Nanobody variants against an actinomycete SH3 domain-containing protein

A glutamate, set on a strand near a leucine and a stretch of alanine and glycine, placed a negative charge beside an otherwise largely nonpolar patch. This site belonged to the target, a histone acetyltransferase Rv0428c-like SH3 domain-containing protein from Actinomycetes, possibly represented by a single domain. All structures and binding effects described here were inferred by computation, not observed.

Target sequence: MYVVRITPADAGARVSIRRRVAGPLPLTDVVGELLSWTDHCLTIRTRDGSIVRVAETDLVAGRRVPPQPVRRSSSEQAAGQTEANPQ

Starting nanobody: QVQLVESGGGLVRPGGSLRLSCAASGSSFTMDIMGWYRQAPGKQRELVARIFLNGRAKYADSVKGRFTISRDNAKNAVYLQMNSLKPEDTAVYYCNALLFTGREYDYWGQGTQVTVSS

Backbone model:
Amino acid sequence: MYVVRITPADAGARVSIRRRVAGPLPLTDVVGELLSWTDHCLTIRTRDGSIVRVAETDLVAGRRVPPQPVRRSSSEQAAGQTEANPQ
Amino acid sequence: QVQLVESGGGLVRPGGSLRLSCAASGSSFTMDIMGWYRQAPGKQRELVARIFLNGRAKYADSVKGRFTISRDNAKNAVYLQMNSLKPEDTAVYYCNALLFTGREYDYWGQGTQVTVSS
């Protein structure tokens, strides 16, 4: 049975969610940092830096997962500002 | 239309304290994530701290235990209390805000200089 065990109060936590995707019946999982849950939409950043947006109506299951240690890398220092551009 | 205005930078001796402030104006929405980045001469801009709408905060390892981020959602404002300042904290500090409402909006301030020097 699929259960949603996360709420908007979990923003900033690492989550694993299962969601419906377009097309014939695949569910997919998304694991990453819950950046926002506002306006009936979840925004999740995955480990590779991609942003995934999930409508609440497509959310089938979800839970917090343990944080993983973050390793510093040159790519994080050099290119890790794609989500945050200077003005 | 959205503007981030930083304040609180300045010159301080090692071991001193400063408090940075930043408010977002021109938005009817509370920002989803607010934070501070810094850039020292010749270095890449790096994250210092960010705070989520629910008050959860995350910090760079180099500032943990010395810096505290907080926010006031009613004012759309974010603050950085910087204690036990070191010369290596010298940088321009930039306020950043992210808003997710159908798409990602990423706002930046113009920066405030923090100099830690004897």

Numbering ran sequentially along each chain rather than by an antibody scheme. Every mutation was in the nanobody, and each variant was built on and compared with the running best, initially the starting design.

F52H altered a CDR2 phenylalanine that rested on target A11, G12 and L35. The result was a predicted loss, and the complex could not be modelled reliably. Histidine's smaller, more polar ring probably suited this nonpolar patch less well.

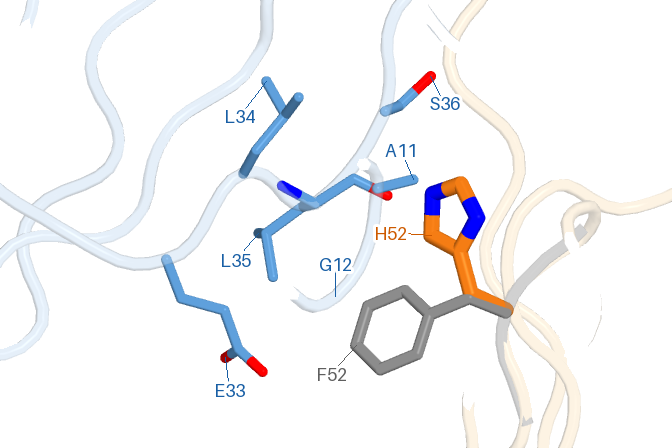
F52H near target A11, G12 and L35, with the old side chain gray, the new one orange and target residues blue, as in all close-ups. In every panel, a dashed line is a polar contact in that particular model; the text follows the consensus of the predictions, so the two can differ.

I33M replaced a CDR1 isoleucine lying against target L35. It was predicted to be damaging. No dependable binding arrangement emerged, perhaps because flexible methionine supported the leucine less firmly than compact, branched isoleucine.

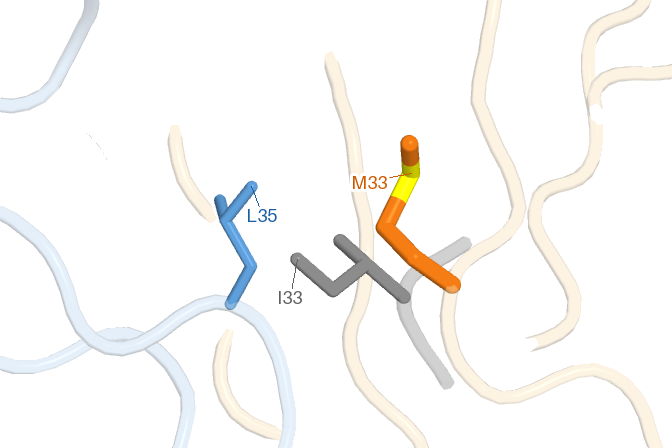
I33M beside target L35.

D106T changed a CDR3 aspartate that only grazed target E83 and A84. The mutation was predicted to be tolerated and was not retained. Threonine made no persistent target contact, consistent with a peripheral position.

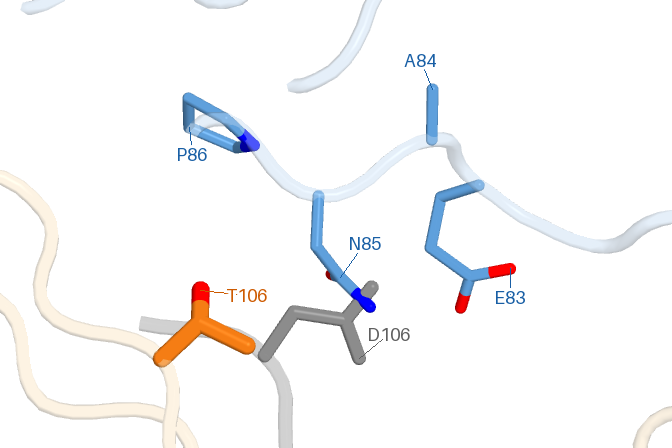
D106T with target E83, A84, N85 and P86.

L53Y enlarged a CDR2 residue that had marginal contact with target T38. No appreciable change was predicted, so leucine stayed. In a shifted pose, tyrosine hydrogen-bonded to the backbone of target P8 and lay against A11 and T38, yet these added contacts brought no evident benefit.

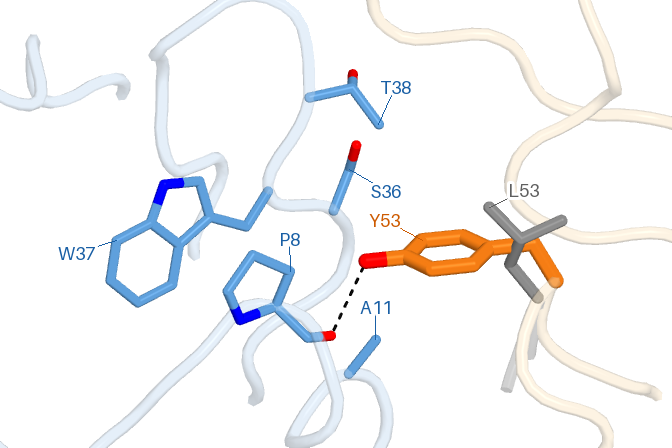
L53Y with target P8, A11 and T38.

N54H replaced a CDR2 asparagine that hydrogen-bonded to the backbone of target A9 and A11. A large predicted gain made this the running best. Histidine instead settled against target P8 and A9, and as the nanobody repositioned, its R56 formed a salt bridge with target D10. The ring's fit against the short helix and the new charge pair plausibly outweighed the lost hydrogen bonds.

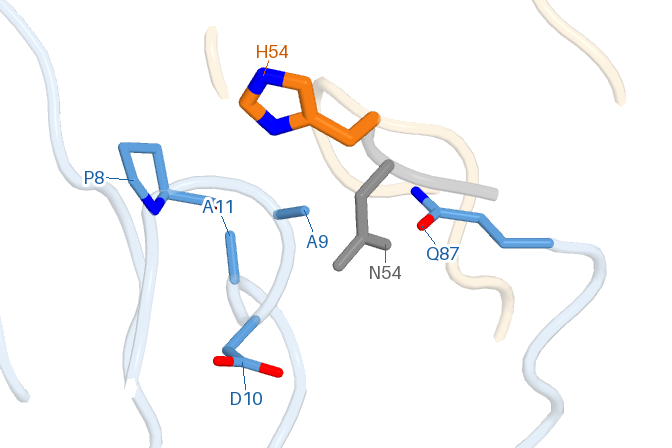
N54H with target P8, A9, D10 and A11.

R50S removed a CDR2 arginine that formed a salt bridge with target E33 while sitting near the like-charged target R45. It was predicted to be severely damaging, and no credible pose was found. Short, neutral serine could not replace the salt bridge, which apparently mattered more than any repulsion relieved.

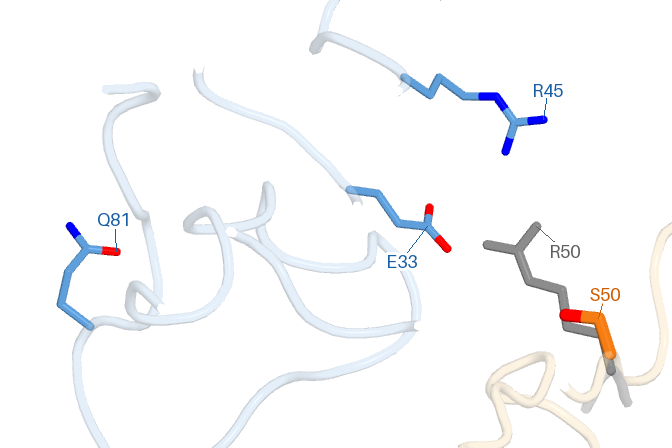
R50S with target E33 and R45.

F29S/G102P/D106S combined one CDR1 and two CDR3 mutations. Nanobody F29 and D106 had no lasting target contact in the running best, and G102 just brushed target R53. The combination was predicted to be advantageous and was carried forward. S29 remained free, P102 still only brushed R53, and S106 met target P86. With the pose adjusted, nanobody F100 gained a backbone hydrogen bond to target R53, and T101 hydrogen-bonded to target T38 and leaned on D39, while D32 lost its hydrogen bond to target S36. Proline may have stiffened CDR3 usefully, but no single mutation could be credited.

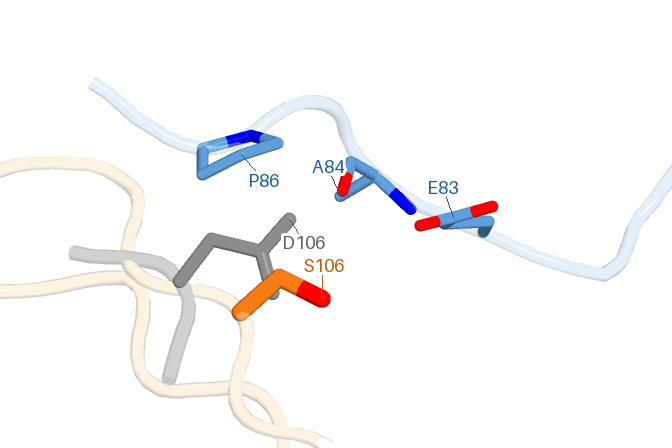
D106S with target E83, A84 and P86.

F52V/L98I/F100S changed both interface phenylalanines and a CDR3 leucine without steady target contact. F52 had covered target A11, G12 and L35, while F100 lay on target L35, S36 and T43 and made the backbone hydrogen bond to R53. A large predicted loss followed, with no trustworthy pose. Removing both rings probably stripped much of the hydrophobic cover from L35, although the individual effects were not separable.

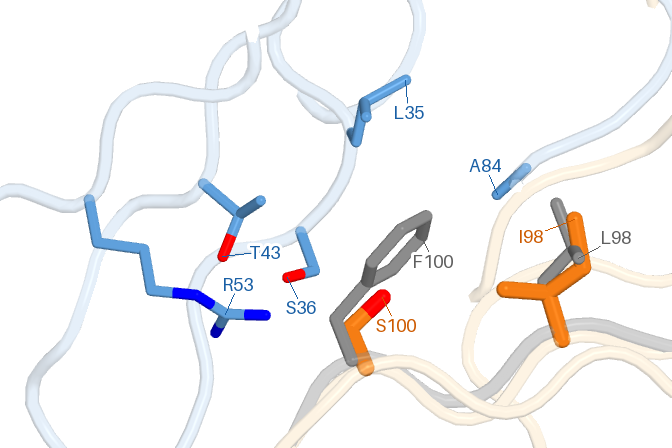
F100S and L98I with target L35, S36, T43 and R53.

F100L tested the CDR3 ring over target L35, S36 and T43 on its own. It was predicted to be tolerated, and the running best stood. After a shift in pose, leucine kept the contacts with target L35 and S36 and the backbone bond to R53, but not the contact with T43. A sizeable aliphatic side chain therefore seemed sufficient here.

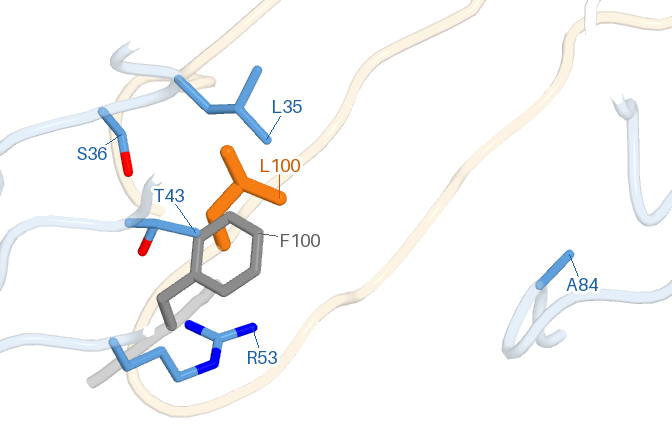
F100L with target L35, S36, T43 and R53.

D32E/N96D/S106L altered CDR1 D32, which touched target S36, together with CDR3 N96, which had no regular partner, and S106, which touched target P86. This variant gave a predicted loss. The pose moved, and E32 hydrogen-bonded to target S36 and T38, also resting on the latter, while neither D96 nor L106 held a contact. Losing P86 or introducing a charge at position 96 might have offset the new bonds, but the cause was unresolved.

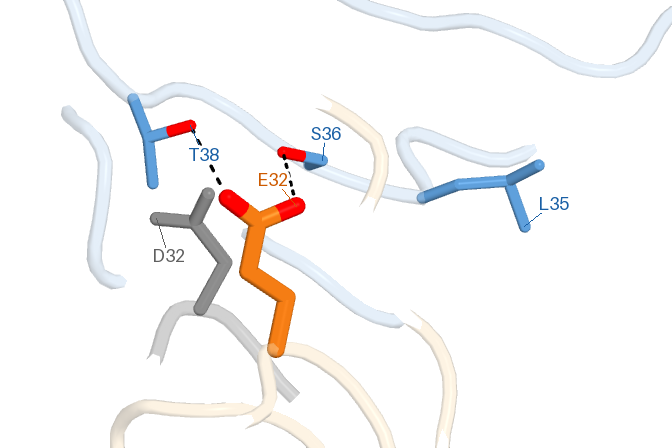
D32E with target L35, S36 and T38.

T101H replaced the CDR3 threonine that hydrogen-bonded to target T38 and leaned on D39. The predicted effect was neutral, and histidine was not adopted. It lay against target D39 and C41 in an altered pose, possibly trading the hydrogen bond for packing of similar value.

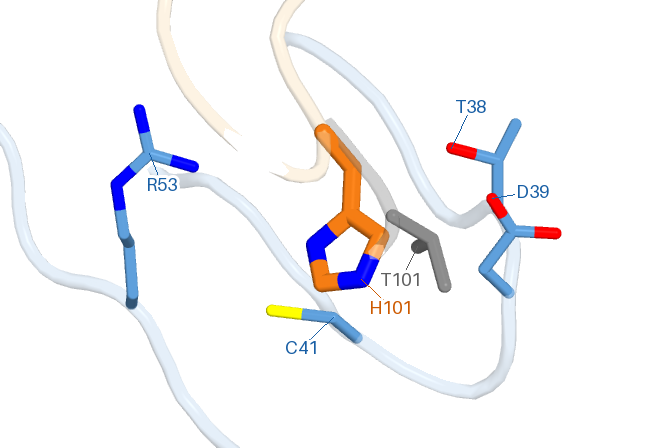
T101H with target T38, D39 and C41.

L98K put a positive charge at a CDR3 position lacking sustained target contact. This was predicted to be tolerated, leaving the running best unchanged. Although the pose shifted, lysine also found no partner, which probably explained the indifference.

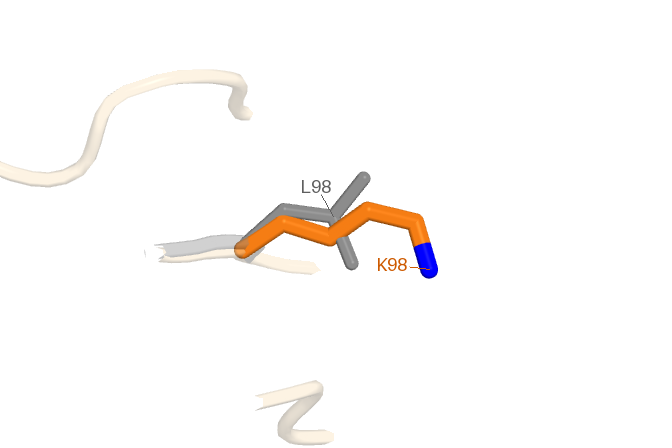
L98K, with no target residue close enough to be drawn.

D32H/F52S/R103K changed the nanobody aspartate on target S36, the phenylalanine on target A11, G12 and L35, and a CDR3 arginine that skimmed target R53 and P86. The predicted loss was large, and the nanobody could not be placed with confidence. A small polar serine at position 52 was a likely cause, given F52H, though the other mutations may have contributed.

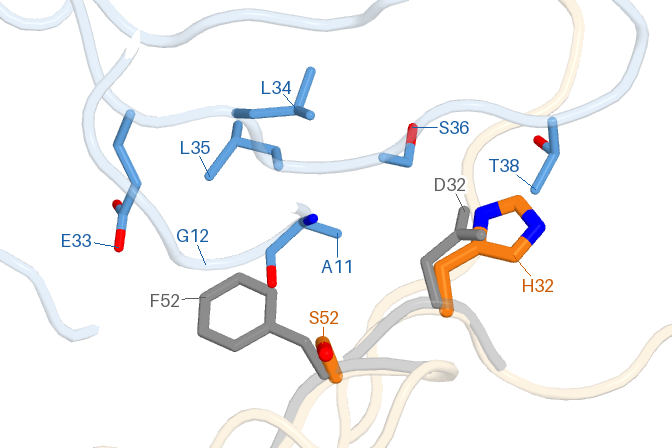
F52S and D32H with target A11, G12, L35 and S36.

T101Q returned to the threonine bonded to target T38 and resting on D39. It produced a predicted gain and became the running best. The pose changed, and glutamine lay along target D39 and C41 without the T38 bond. Histidine had reached the same residues without benefit, so the contacts alone did not explain the gain; a flexible side chain may simply have fitted better.

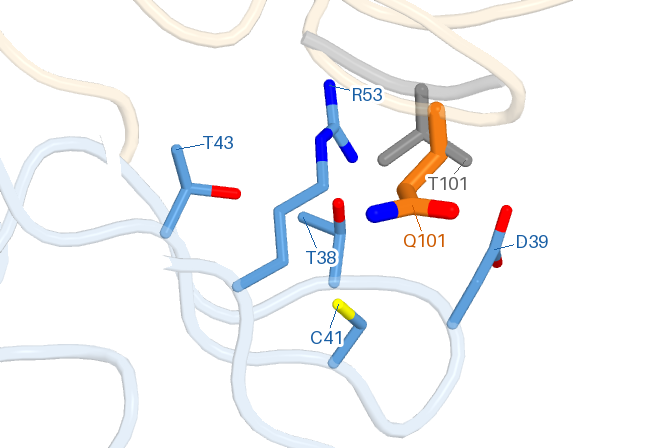
T101Q with target T38, D39 and C41.

R50D reversed the charge of the arginine paired with target E33. It was predicted to be strongly damaging and yielded no reliable complex. Aspartate would face a like charge, and together with R50S this suggested that the site depended on a positive partner for E33 at this position.

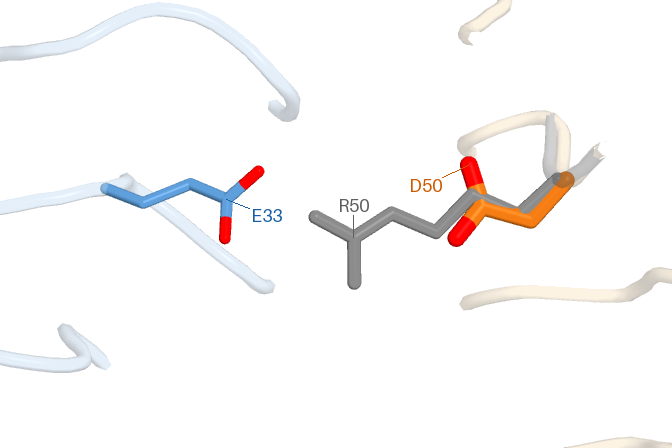
R50D with target E33.

F52I exchanged the ring on target A11, G12 and L35 for a branched aliphatic group. The outcome was a large predicted loss, without a well-defined pose. Hydrophobicity alone appeared insufficient, perhaps because isoleucine could not lie flat over the glycine.

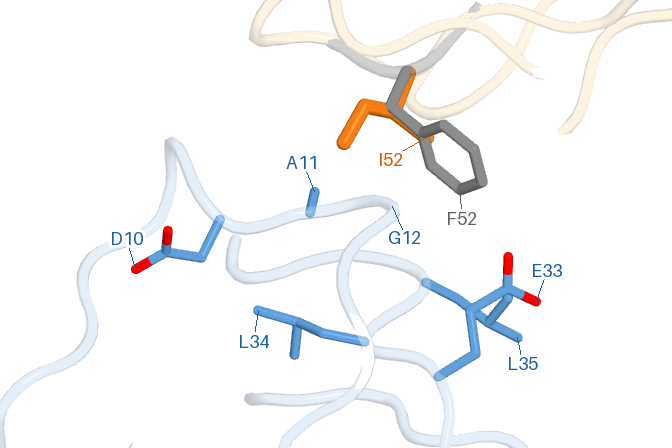
F52I with target A11, G12 and L35.

D32S/R56L/P102L altered nanobody D32, on target S36, P102, at the edge of target R53, and R56 in CDR2. That arginine paired with target D10, hydrogen-bonded to the A11 backbone and lay over G12 and A13, near the like-charged R64. The variant was predicted to be highly damaging. L56 retained only target G12, while S32 and L102 hardly reached S36 and R53. In the displaced pose, nanobody K58 no longer packed against target G12, Q101 left target D39, and the backbone bond to target R53 passed from F100 to Q101. Loss of the arginine's polar contacts was a plausible cause, but was not isolated.

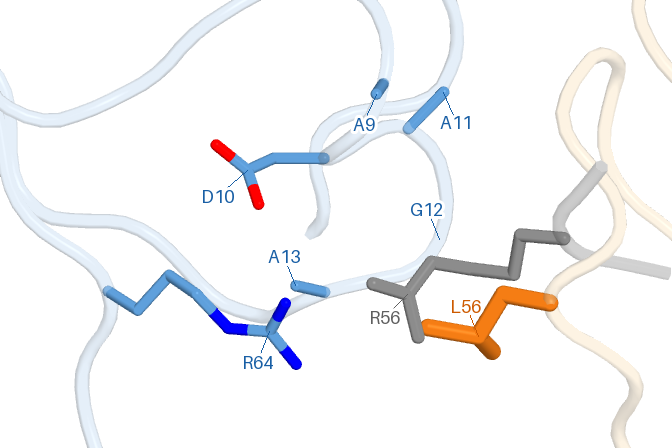
R56L with target D10, A11, G12, A13 and R64.

F52M offered a long, flexible side chain in place of the ring on target A11, G12 and L35. A large loss was predicted. Methionine reached the same residues, but the pose shifted, and nanobody K58 stopped packing against target G12 while D32 regained its hydrogen bond to target S36. The ring's shape and rigidity probably mattered beyond which residues it touched.

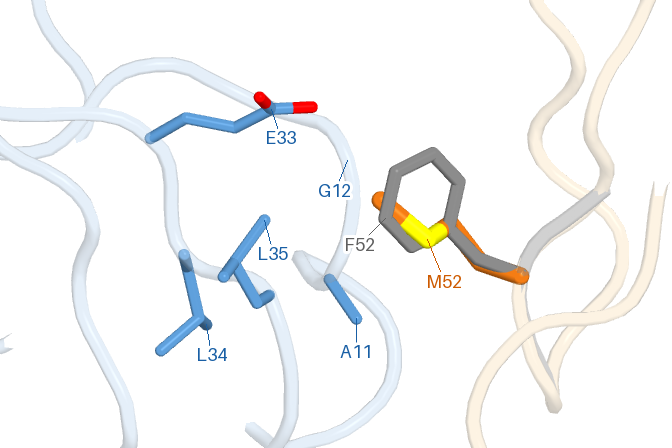
F52M with target A11, G12 and L35.

F52E introduced an acid where phenylalanine covered target A11, G12 and L35. It was predicted to be severely damaging, and no convincing pose remained. Burying a carboxylate on a nonpolar patch close to target E33 would be expected to be costly.

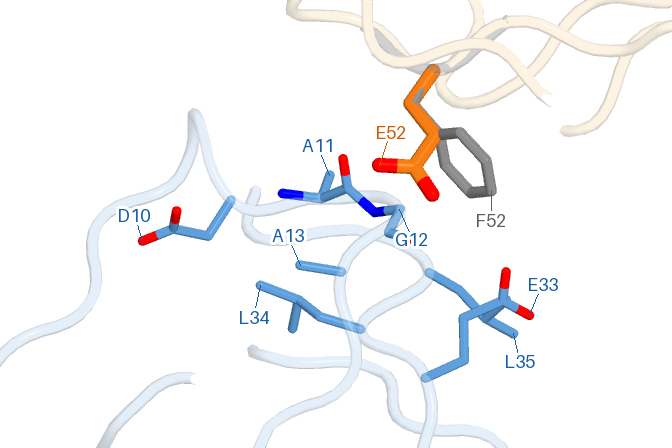
F52E with target A11, G12, E33 and L35.

The overall best design carried F29S/N54H/T101Q/G102P/D106S. It showed a large predicted gain over the start, and its interface was modelled with confidence.

Final nanobody: QVQLVESGGGLVRPGGSLRLSCAASGSSSTMDIMGWYRQAPGKQRELVARIFLHGRAKYADSVKGRFTISRDNAKNAVYLQMNSLKPEDTAVYYCNALLFQPREYSYWGQGTQVTVSS

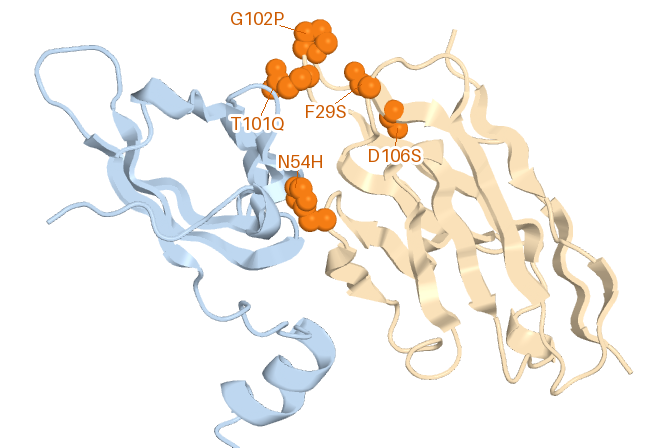
The whole final complex, with the target pale blue, the nanobody pale orange and side chains differing from the start as orange spheres.

Taken together, the predictions favored a nonpolar core flanked by charge pairs. The core called for phenylalanine at nanobody position 52, over target A11, G12 and L35, with isoleucine at 33 and phenylalanine or leucine at 100 also covering L35. Target E33 was best served by arginine at 50, alongside nanobody K58, whose salt bridge was never tested by mutation. Target D10 paired with arginine at 56, which was changed only in combination. At the edges, the predictions preferred histidine at 54 against target P8 and A9, and glutamine at 101 against target D39 and C41, while single mutations at 53, 98 and 106 made little difference. They argued against replacing F52, even with another hydrophobic residue, against methionine at 33 and against removing or reversing the charge at 50. Extra hydrogen bonds alone did not ensure a predicted gain.